# Antibody variants against a bacterial nitroreductase domain-containing protein

A glutamate on a helix of the target, a bacterial nitroreductase domain-containing protein, sits cradled in the CDR-H2 loop of the starting antibody Fv. Side chains rest against it while the antibody backbone supplies hydrogen bonds. Beside this helix, CDR-L3 and CDR-H3 meet polar target loops.

Target sequence: METIEALIHRRSCRNYSDRPVEAEKLARIIEAGQYAPSGMGRQPVTFVAVTDPVTVERLSQLNAQVMGSNSDPFYGAKTVVVVLVDRSVPTHLEDGSLAMGNLLNAAYALGVDSCWIHRAHEVFDSPEGLELLASWGLPADGSLRGVGNCILGYAEDTLPEAKPRRDNVVYVK

Starting antibody: VH: DVQLKQSGSSLVQPSQSLSVTCTVSGFSLTKHLIHWVRQSPGKGLEWLGVIWGAGLAFYNAAFISRLSITKDNSKSQVFFKMNSLQARDTAIYYCARDFYDQYGMTYMDYWGQGTSVTVSS VL: DIQVTQTPSSLSASLGGKVTITCKTSQDILEGLAWYQHKPGKGPRLLIHYSDILQPGIPSRFSGSGSGRDYSFSISNLEPEDIATYYCLQSLKISTFGGGTKLEIK

Here is the predicted structure of the unmutated complex.
Amino acid sequence: METIEALIHRRSCRNYSDRPVEAEKLARIIEAGQYAPSGMGRQPVTFVAVTDPVTVERLSQLNAQVMGSNSDPFYGAKTVVVVLVDRSVPTHLEDGSLAMGNLLNAAYALGVDSCWIHRAHEVFDSPEGLELLASWGLPADGSLRGVGNCILGYAEDTLPEAKPRRDNVVYVK
Amino acid sequence: DVQLKQSGSSLVQPSQSLSVTCTVSGFSLTKHLIHWVRQSPGKGLEWLGVIWGAGLAFYNAAFISRLSITKDNSKSQVFFKMNSLQARDTAIYYCARDFYDQYGMTYMDYWGQGTSVTVSS
Amino acid sequence: DIQVTQTPSSLSASLGGKVTITCKTSQDILEGLAWYQHKPGKGPRLLIHYSDILQPGIPSRFSGSGSGRDYSFSISNLEPEDIATYYCLQSLKISTFGGGTKLEIK
């Protein structure tokens, strides 16, 4: 798939089937995330690939608690890549956001549906989120900030059409 | 065919417990969430809780101290237990399957037939 | 919590007529609203989701509309089988049902 095609045509998926993401595709998606640019090339991003059903549901339930909803904010997705960043790095939010963007576009290029789910910040600053970080062998001392949850899977239904783009470009000559 | 079948009606004395079994067919409990809702006289429909595919449950805050939802995926069964029933808990209790639309909103598309529970005075 | 106010609580209409039921919410629910039909002895039946999308097999005489905080549900060409209690449900936050509307047909 051509790069520009993926960047323009990717759509967020909010209803997932139970088809698993193949391990080879997941690895390639994460690799694309690892090659996202970072400030000074510091690479402050940590990726946590979660396929364990209980852990995926626990992450979703913590997210739902922050949201104040009884809905599944992961929309039935069975795979999530958590993007965490070293909070001490000045560009950590930008670096983590670029990594998220690469995950989303690489997924589309491989025929995998995805969505960025917010509230990783709140979840991984919580006592329950810190316990998860520790159980994964990661620092649980507040040094890692959640940037996003990249949910991955295959759409159950047709995706909604994209909204028209606004006229928001200014050329300066 | 998607079906949810509930165990039969109960007459319960005050302070006793209610147990309702919801047996599903035509879909997998690992794929779908199962909600519990009751209809009481004068209050209409009230959401009680949900059990997720891997077995984690989430409860309405008003019921969390006395409500337990569990399941056995291999038997396609969901188990609802509520303790310390009082007259105000007289209601019809339903299990229901989740449904996601293409916009990511969730609803309950298939429901059980209901279990009528009367708490004697 | 999101408050859902459903009106009217009951109504009576003639066969072949049209009725409209409304639900108002305390905050914008981004069209995350469903309409259910409930008959005695059966579980509720999902008719409409996302404000205006009919479930498969639901007749086109049922319709929904609205956005933001204000939603409407209509049944045209009323039939005897439409005797039921109707509920709206908001799905943005913790699920909250409207108080219900009993429909009688004279």

Numbering runs sequentially along each chain rather than following an antibody scheme. All structures are modeled, and every statement about binding is a prediction drawn from those models, not a measurement. Each variant is compared with the parent sequence, the best design up to that point.

## 1. Heavy-chain W52F/A54G

Predicted affinity decreases with heavy-chain W52F/A54G. In the parent's CDR-H2, the tryptophan lies across target E57, S60, Q61 and D72, and the alanine contacts target P53, V54 and E57. The variant cannot be placed reliably. A smaller ring and a more flexible loop could each weaken the fit to the helix, but their effects are not separated.

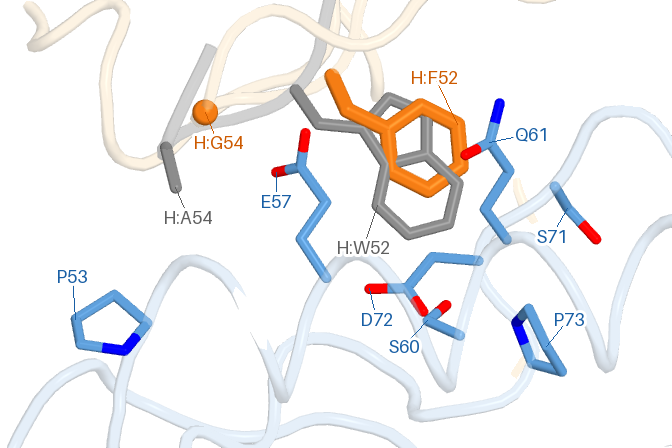
Heavy-chain W52F/A54G, with old side chains in gray and new in orange, beside target residues in blue, including P53, E57, S60, Q61 and D72. Dashes in these pictures mark polar contacts in a single prediction; only those that persist from model to model count as bonds in the text.

## 2. Heavy-chain G104T

The CDR-H3 change, heavy-chain G104T, decreases predicted affinity. The glycine only grazes target R14 and Y75, and the threonine variant has no dependable modeled pose. The loop may need a backbone conformation open to glycine, or may lack room for a branched side chain.

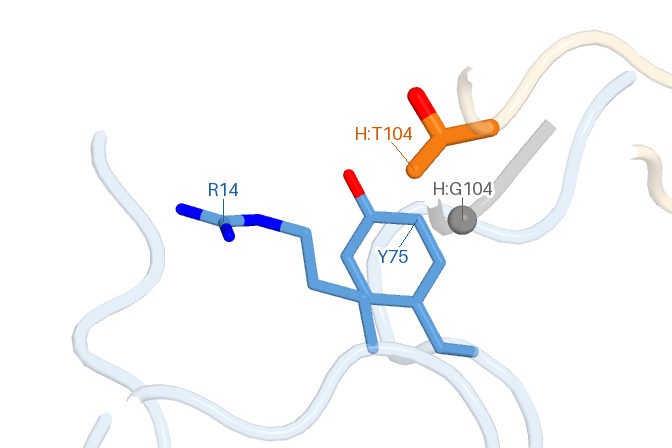
Heavy-chain G104T with target R14 and Y75.

## 3. Heavy-chain H32Y

Heavy-chain H32Y leaves predicted affinity about the same, and the parent sequence stands. This CDR-H1 histidine has no consistent target contact, and tyrosine just reaches target E156. Heavy-chain F58 also gains contact with target S69, without evident benefit.

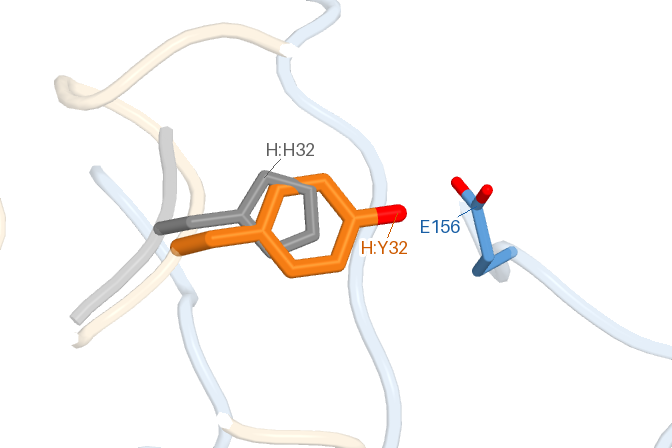
Heavy-chain H32Y with target E156.

## 4. Heavy-chain F58H

With heavy-chain F58H in CDR-H2, predicted affinity is essentially unchanged. Phenylalanine rests against target N70, whereas histidine only brushes target Q61 and S69, suggesting that the phenyl ring's packing contributes little. The change is not kept.

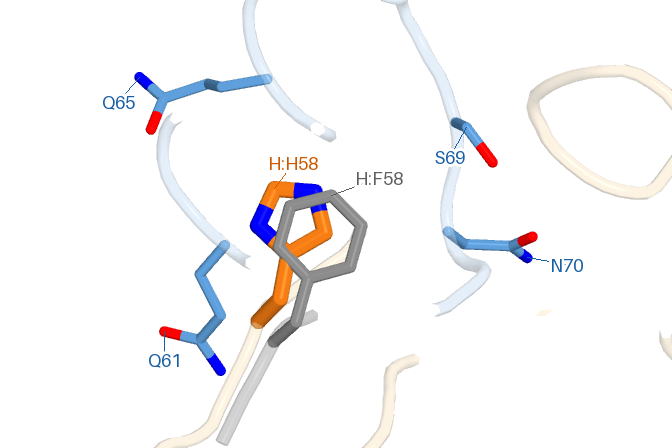
Heavy-chain F58H with target Q61, Q65, S69 and N70.

## 5. Light-chain K93Q

Light-chain K93Q decreases predicted affinity. The CDR-L3 lysine donates a hydrogen bond to the backbone of target M67. Shorter, neutral glutamine might not reproduce it, but the variant's pose is too uncertain to show what is lost.

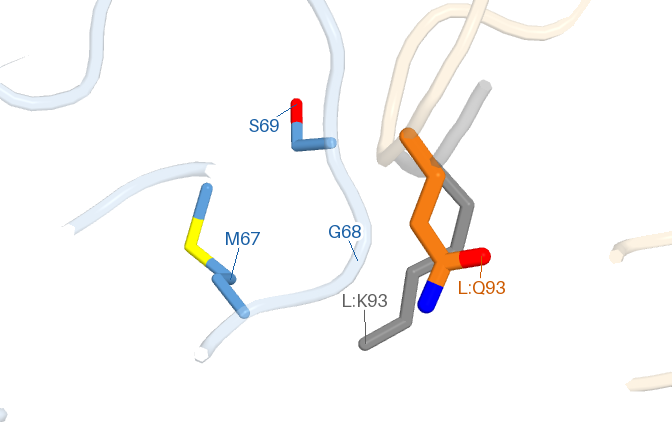
Light-chain K93Q with target M67, G68 and S69.

## 6. Heavy-chain A54K

For heavy-chain A54K, predicted affinity decreases. Alanine fits against target P53, V54 and E57, with its backbone hydrogen-bonded to that glutamate. Lysine yields no trustworthy pose. Its length or charge may disturb CDR-H2, despite the nearby acid that might be expected to attract it.

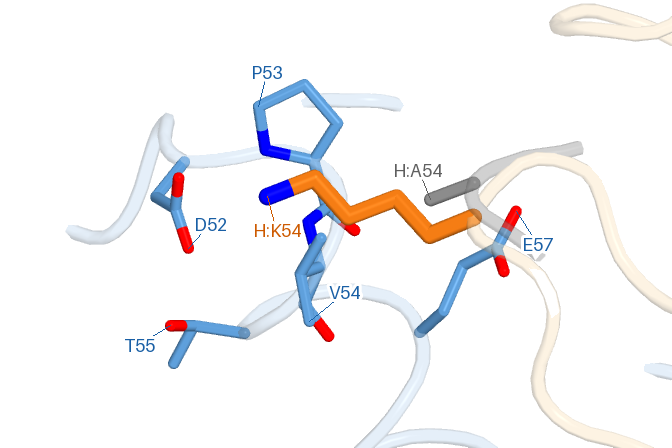
Heavy-chain A54K laid onto the parent's pose, with target D52, P53, V54, T55 and E57.

## 7. Light-chain K93G

Predicted affinity increases with light-chain K93G, which enters the parent sequence. The lysine's hydrogen bond to the target M67 backbone gives way to one between the glycine backbone and target S69. Because glutamine fares worse here, removing the charge is not sufficient. More plausibly, glycine's small size or flexibility lets CDR-L3 settle against the target loop.

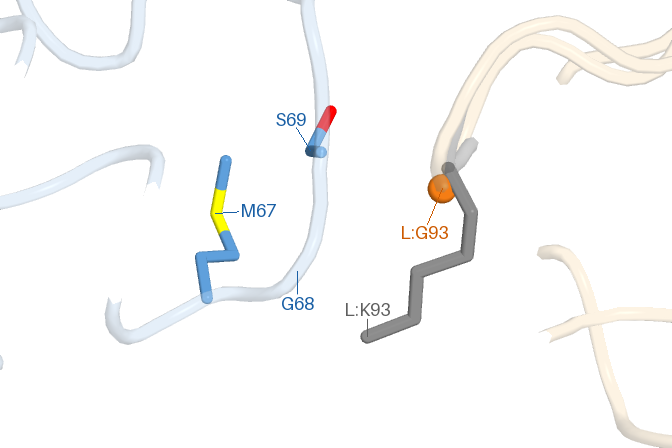
Light-chain K93G with target M67, G68 and S69.

## 8. Heavy-chain A54E

Heavy-chain A54E increases predicted affinity and is carried forward. Glutamate preserves alanine's packing against target P53, V54 and E57 and its backbone hydrogen bond. Elsewhere, heavy-chain W52 gains contact with target A64 and S71, and heavy-chain K31 with target D18, suggesting a subtle reseating. A longer side chain evidently can fit, but the contacts do not explain why glutamate is favored over lysine next to a target acid.

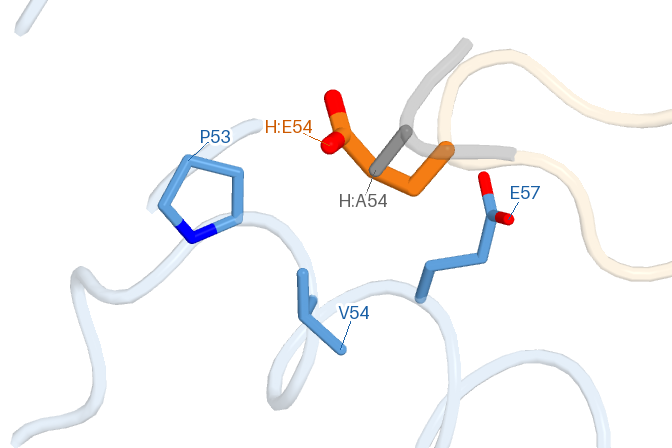
Heavy-chain A54E with target P53, V54 and E57.

## 9. Heavy-chain K31R/light-chain G93K

Combining heavy-chain K31R with light-chain G93K sharply decreases predicted affinity. In CDR-H1, arginine keeps lysine's contact with target D18 and salt bridge to target E156. In CDR-L3, the restored lysine bonds to the target M67 backbone, and glycine's bond to target S69 disappears. Variant 7 suggests that this reversal contributes, although a cost from arginine cannot be excluded.

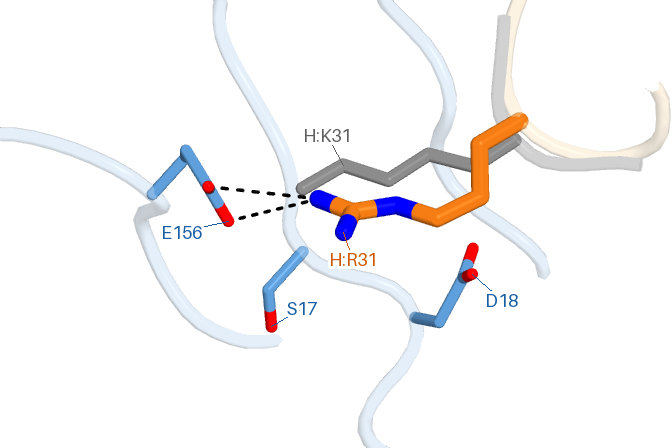
Heavy-chain K31R with target S17, D18 and E156.

## 10. Heavy-chain F58L/light-chain G93D

Predicted affinity decreases when heavy-chain F58L accompanies light-chain G93D. Phenylalanine contacts target A64, S69 and N70 in the current parent, while leucine meets target Q61 and Q65. Aspartate retains the backbone bond to target S69. Heavy-chain L33 and H35 pick up target D72 and N70, respectively, and heavy-chain W52 loses target S71. Either the shifted packing or the loss of glycine could be responsible.

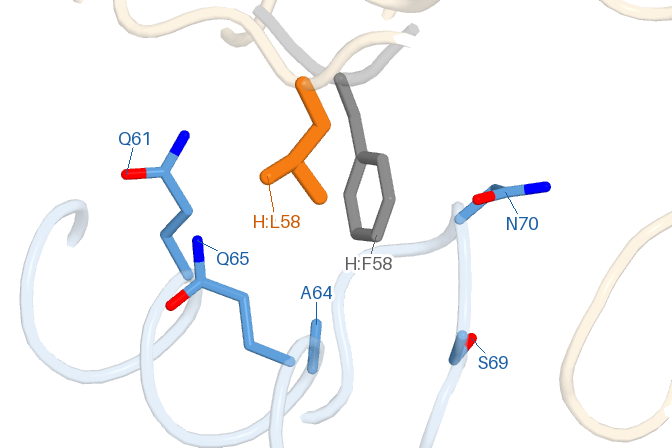
Heavy-chain F58L with target Q61, A64, Q65, S69 and N70.

## 11. Heavy-chain F58Q/Y100R

Heavy-chain F58Q/Y100R brings a large increase in predicted affinity and becomes the parent sequence. Glutamine gives up phenylalanine's packing against target A64 and S69, stays against target N70, and hydrogen-bonds to the target S69 backbone. In CDR-H3, arginine retains tyrosine's backbone bond to target N15 and its packing against target N15 and Y75, while adding hydrogen bonds to that asparagine and the target Y75 backbone. Both new side chains offer flexible donors that plausibly suit these polar loops, but neither can be credited alone.

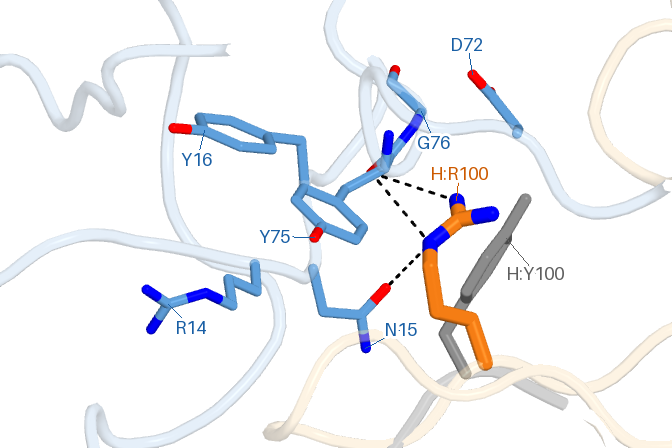
Heavy-chain Y100R with target R14, N15, Y16, D72, Y75 and G76.

## 12. Heavy-chain L56N/R100Y

With heavy-chain L56N/R100Y, predicted affinity decreases greatly. The parent's CDR-H2 leucine lies along target E57, R58 and Q61 and bonds to the glutamate through its backbone, while the arginine bonds to target N15 and Y75. No reliable pose emerges for the variant. Asparagine offers less nonpolar surface and tyrosine lacks arginine's array of donors, so both changes may be costly.

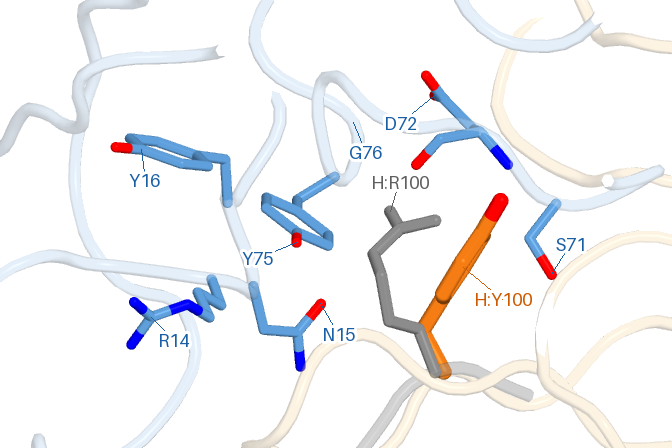
Heavy-chain R100Y laid onto the parent's pose, with target residues including N15, S71, D72 and Y75.

## 13. Light-chain S95P

Light-chain S95P causes a steep decrease in predicted affinity. This CDR-L3 serine hydrogen-bonds to target N70 through both backbone and side chain. Proline, having neither an amide hydrogen nor a hydroxyl, merely rests against it. The disturbance appears to spread: light-chain I94 loses its backbone bond and packing with target G68, and heavy-chain Q58 loses its bond to target S69 while gaining contact with target Q61.

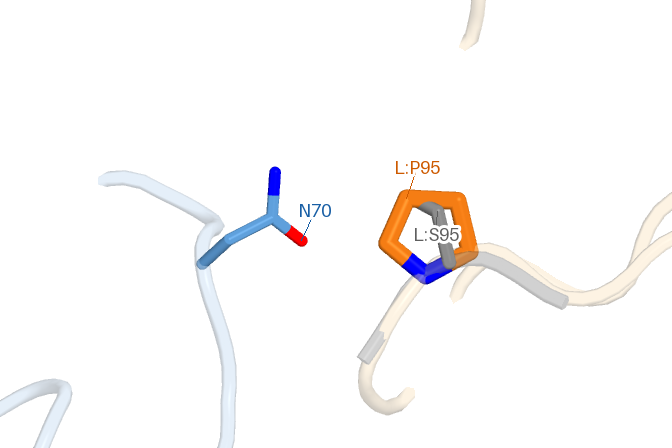
Light-chain S95P with target N70.

## 14. Heavy-chain G53L/light-chain L92R

Predicted affinity holds roughly steady with heavy-chain G53L and light-chain L92R, and neither is retained. Before and after, these positions use their backbones to bond to target E57 and S69, respectively, which may explain their tolerance of very different side chains. Packing against target S71 passes from heavy-chain W52 to heavy-chain T106.

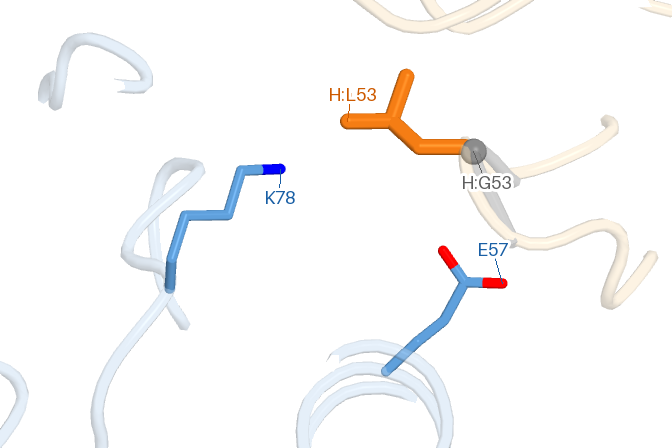
Heavy-chain G53L with target E57 and K78.

## 15. Heavy-chain D98E/Q102R

The CDR-H3 pair, heavy-chain D98E/Q102R, increases predicted affinity and joins the parent sequence. Neither acid at position 98 contacts the target consistently. At position 102, glutamine meets only target D157, whereas arginine also reaches target P160 and hydrogen-bonds to target T158. Heavy-chain Q58 gains contact with target Q61, and heavy-chain T106 a hydrogen bond to target S71. Arginine's reach and charge plausibly suit this acidic loop, although the glutamate could help indirectly.

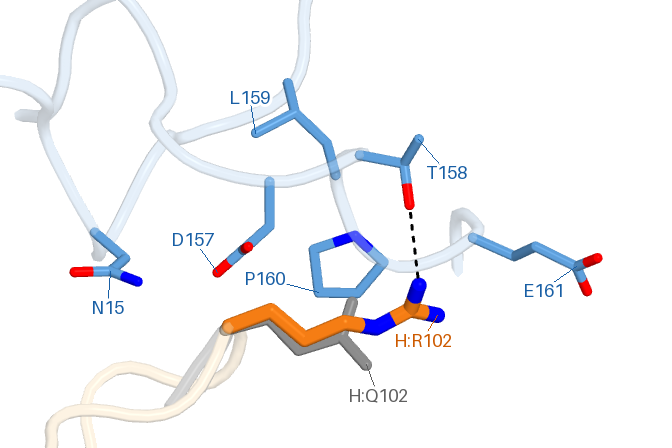
Heavy-chain Q102R with target N15, D157, T158, L159, P160 and E161.

## 16. Heavy-chain A57T

Heavy-chain A57T makes no appreciable difference to predicted affinity and is not adopted. The CDR-H2 alanine skims target Q61, and threonine forms a backbone hydrogen bond to it. The new bond may simply replace one that these polar groups would otherwise make with water.

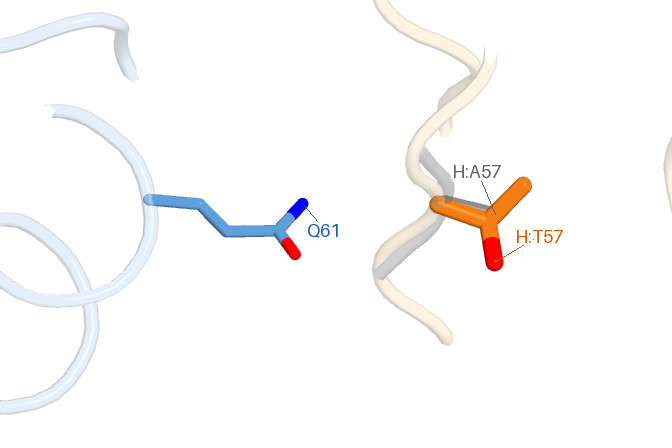
Heavy-chain A57T with target Q61.

## The resulting design

The best design is variant 15, which carries heavy-chain A54E/F58Q/D98E/Y100R/Q102R and light-chain K93G. Its predicted affinity is far higher than that of the starting antibody, and its interface is modeled with confidence.

Final antibody: VH: DVQLKQSGSSLVQPSQSLSVTCTVSGFSLTKHLIHWVRQSPGKGLEWLGVIWGEGLAQYNAAFISRLSITKDNSKSQVFFKMNSLQARDTAIYYCAREFRDRYGMTYMDYWGQGTSVTVSS VL: DIQVTQTPSSLSASLGGKVTITCKTSQDILEGLAWYQHKPGKGPRLLIHYSDILQPGIPSRFSGSGSGRDYSFSISNLEPEDIATYYCLQSLGISTFGGGTKLEIK

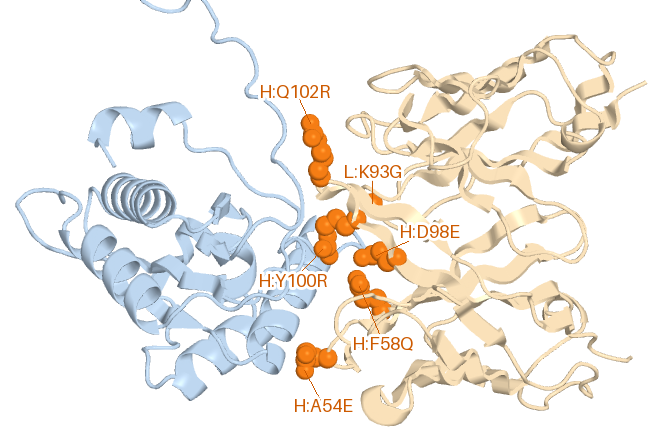
The whole final complex, with the target in pale blue, the antibody in pale orange, and side chains that differ from the start as orange spheres.

## What the target wants from a binder

At the helix, the predictions favor a CDR-H2 whose backbone, from heavy-chain G53 through L56, hydrogen-bonds to target E57. The broad aromatic ring of heavy-chain W52 and the aliphatic heavy-chain L56 cover the surrounding surface. Replacing either is unfavorable, though each is tested only alongside another change. At heavy-chain position 54, glutamate is preferred to alanine, and lysine is disfavored.

Along target G68 to S71, the predictions favor close backbone contact and neutral hydrogen-bonding groups. Light-chain G93 approaches target S69, light-chain I94 lies against target G68, and light-chain S95 holds target N70. Heavy-chain Q58 and T106 add polar side chains that bond to the same loop.

In CDR-H3, the favored design uses long, positively charged donors, each introduced with a partner change. Heavy-chain R100 bonds to target N15 and Y75 and, in the final model, forms a salt bridge with target D72. Heavy-chain R102 spans target D157, T158 and P160, near the salt bridge between heavy-chain K31 and target E156.

The predictions argue against proline at light-chain position 95, lysine or glutamine at light-chain position 93, and threonine in place of heavy-chain G104. They give little reward to glancing contacts, or to larger side chains where the backbone already makes the bond.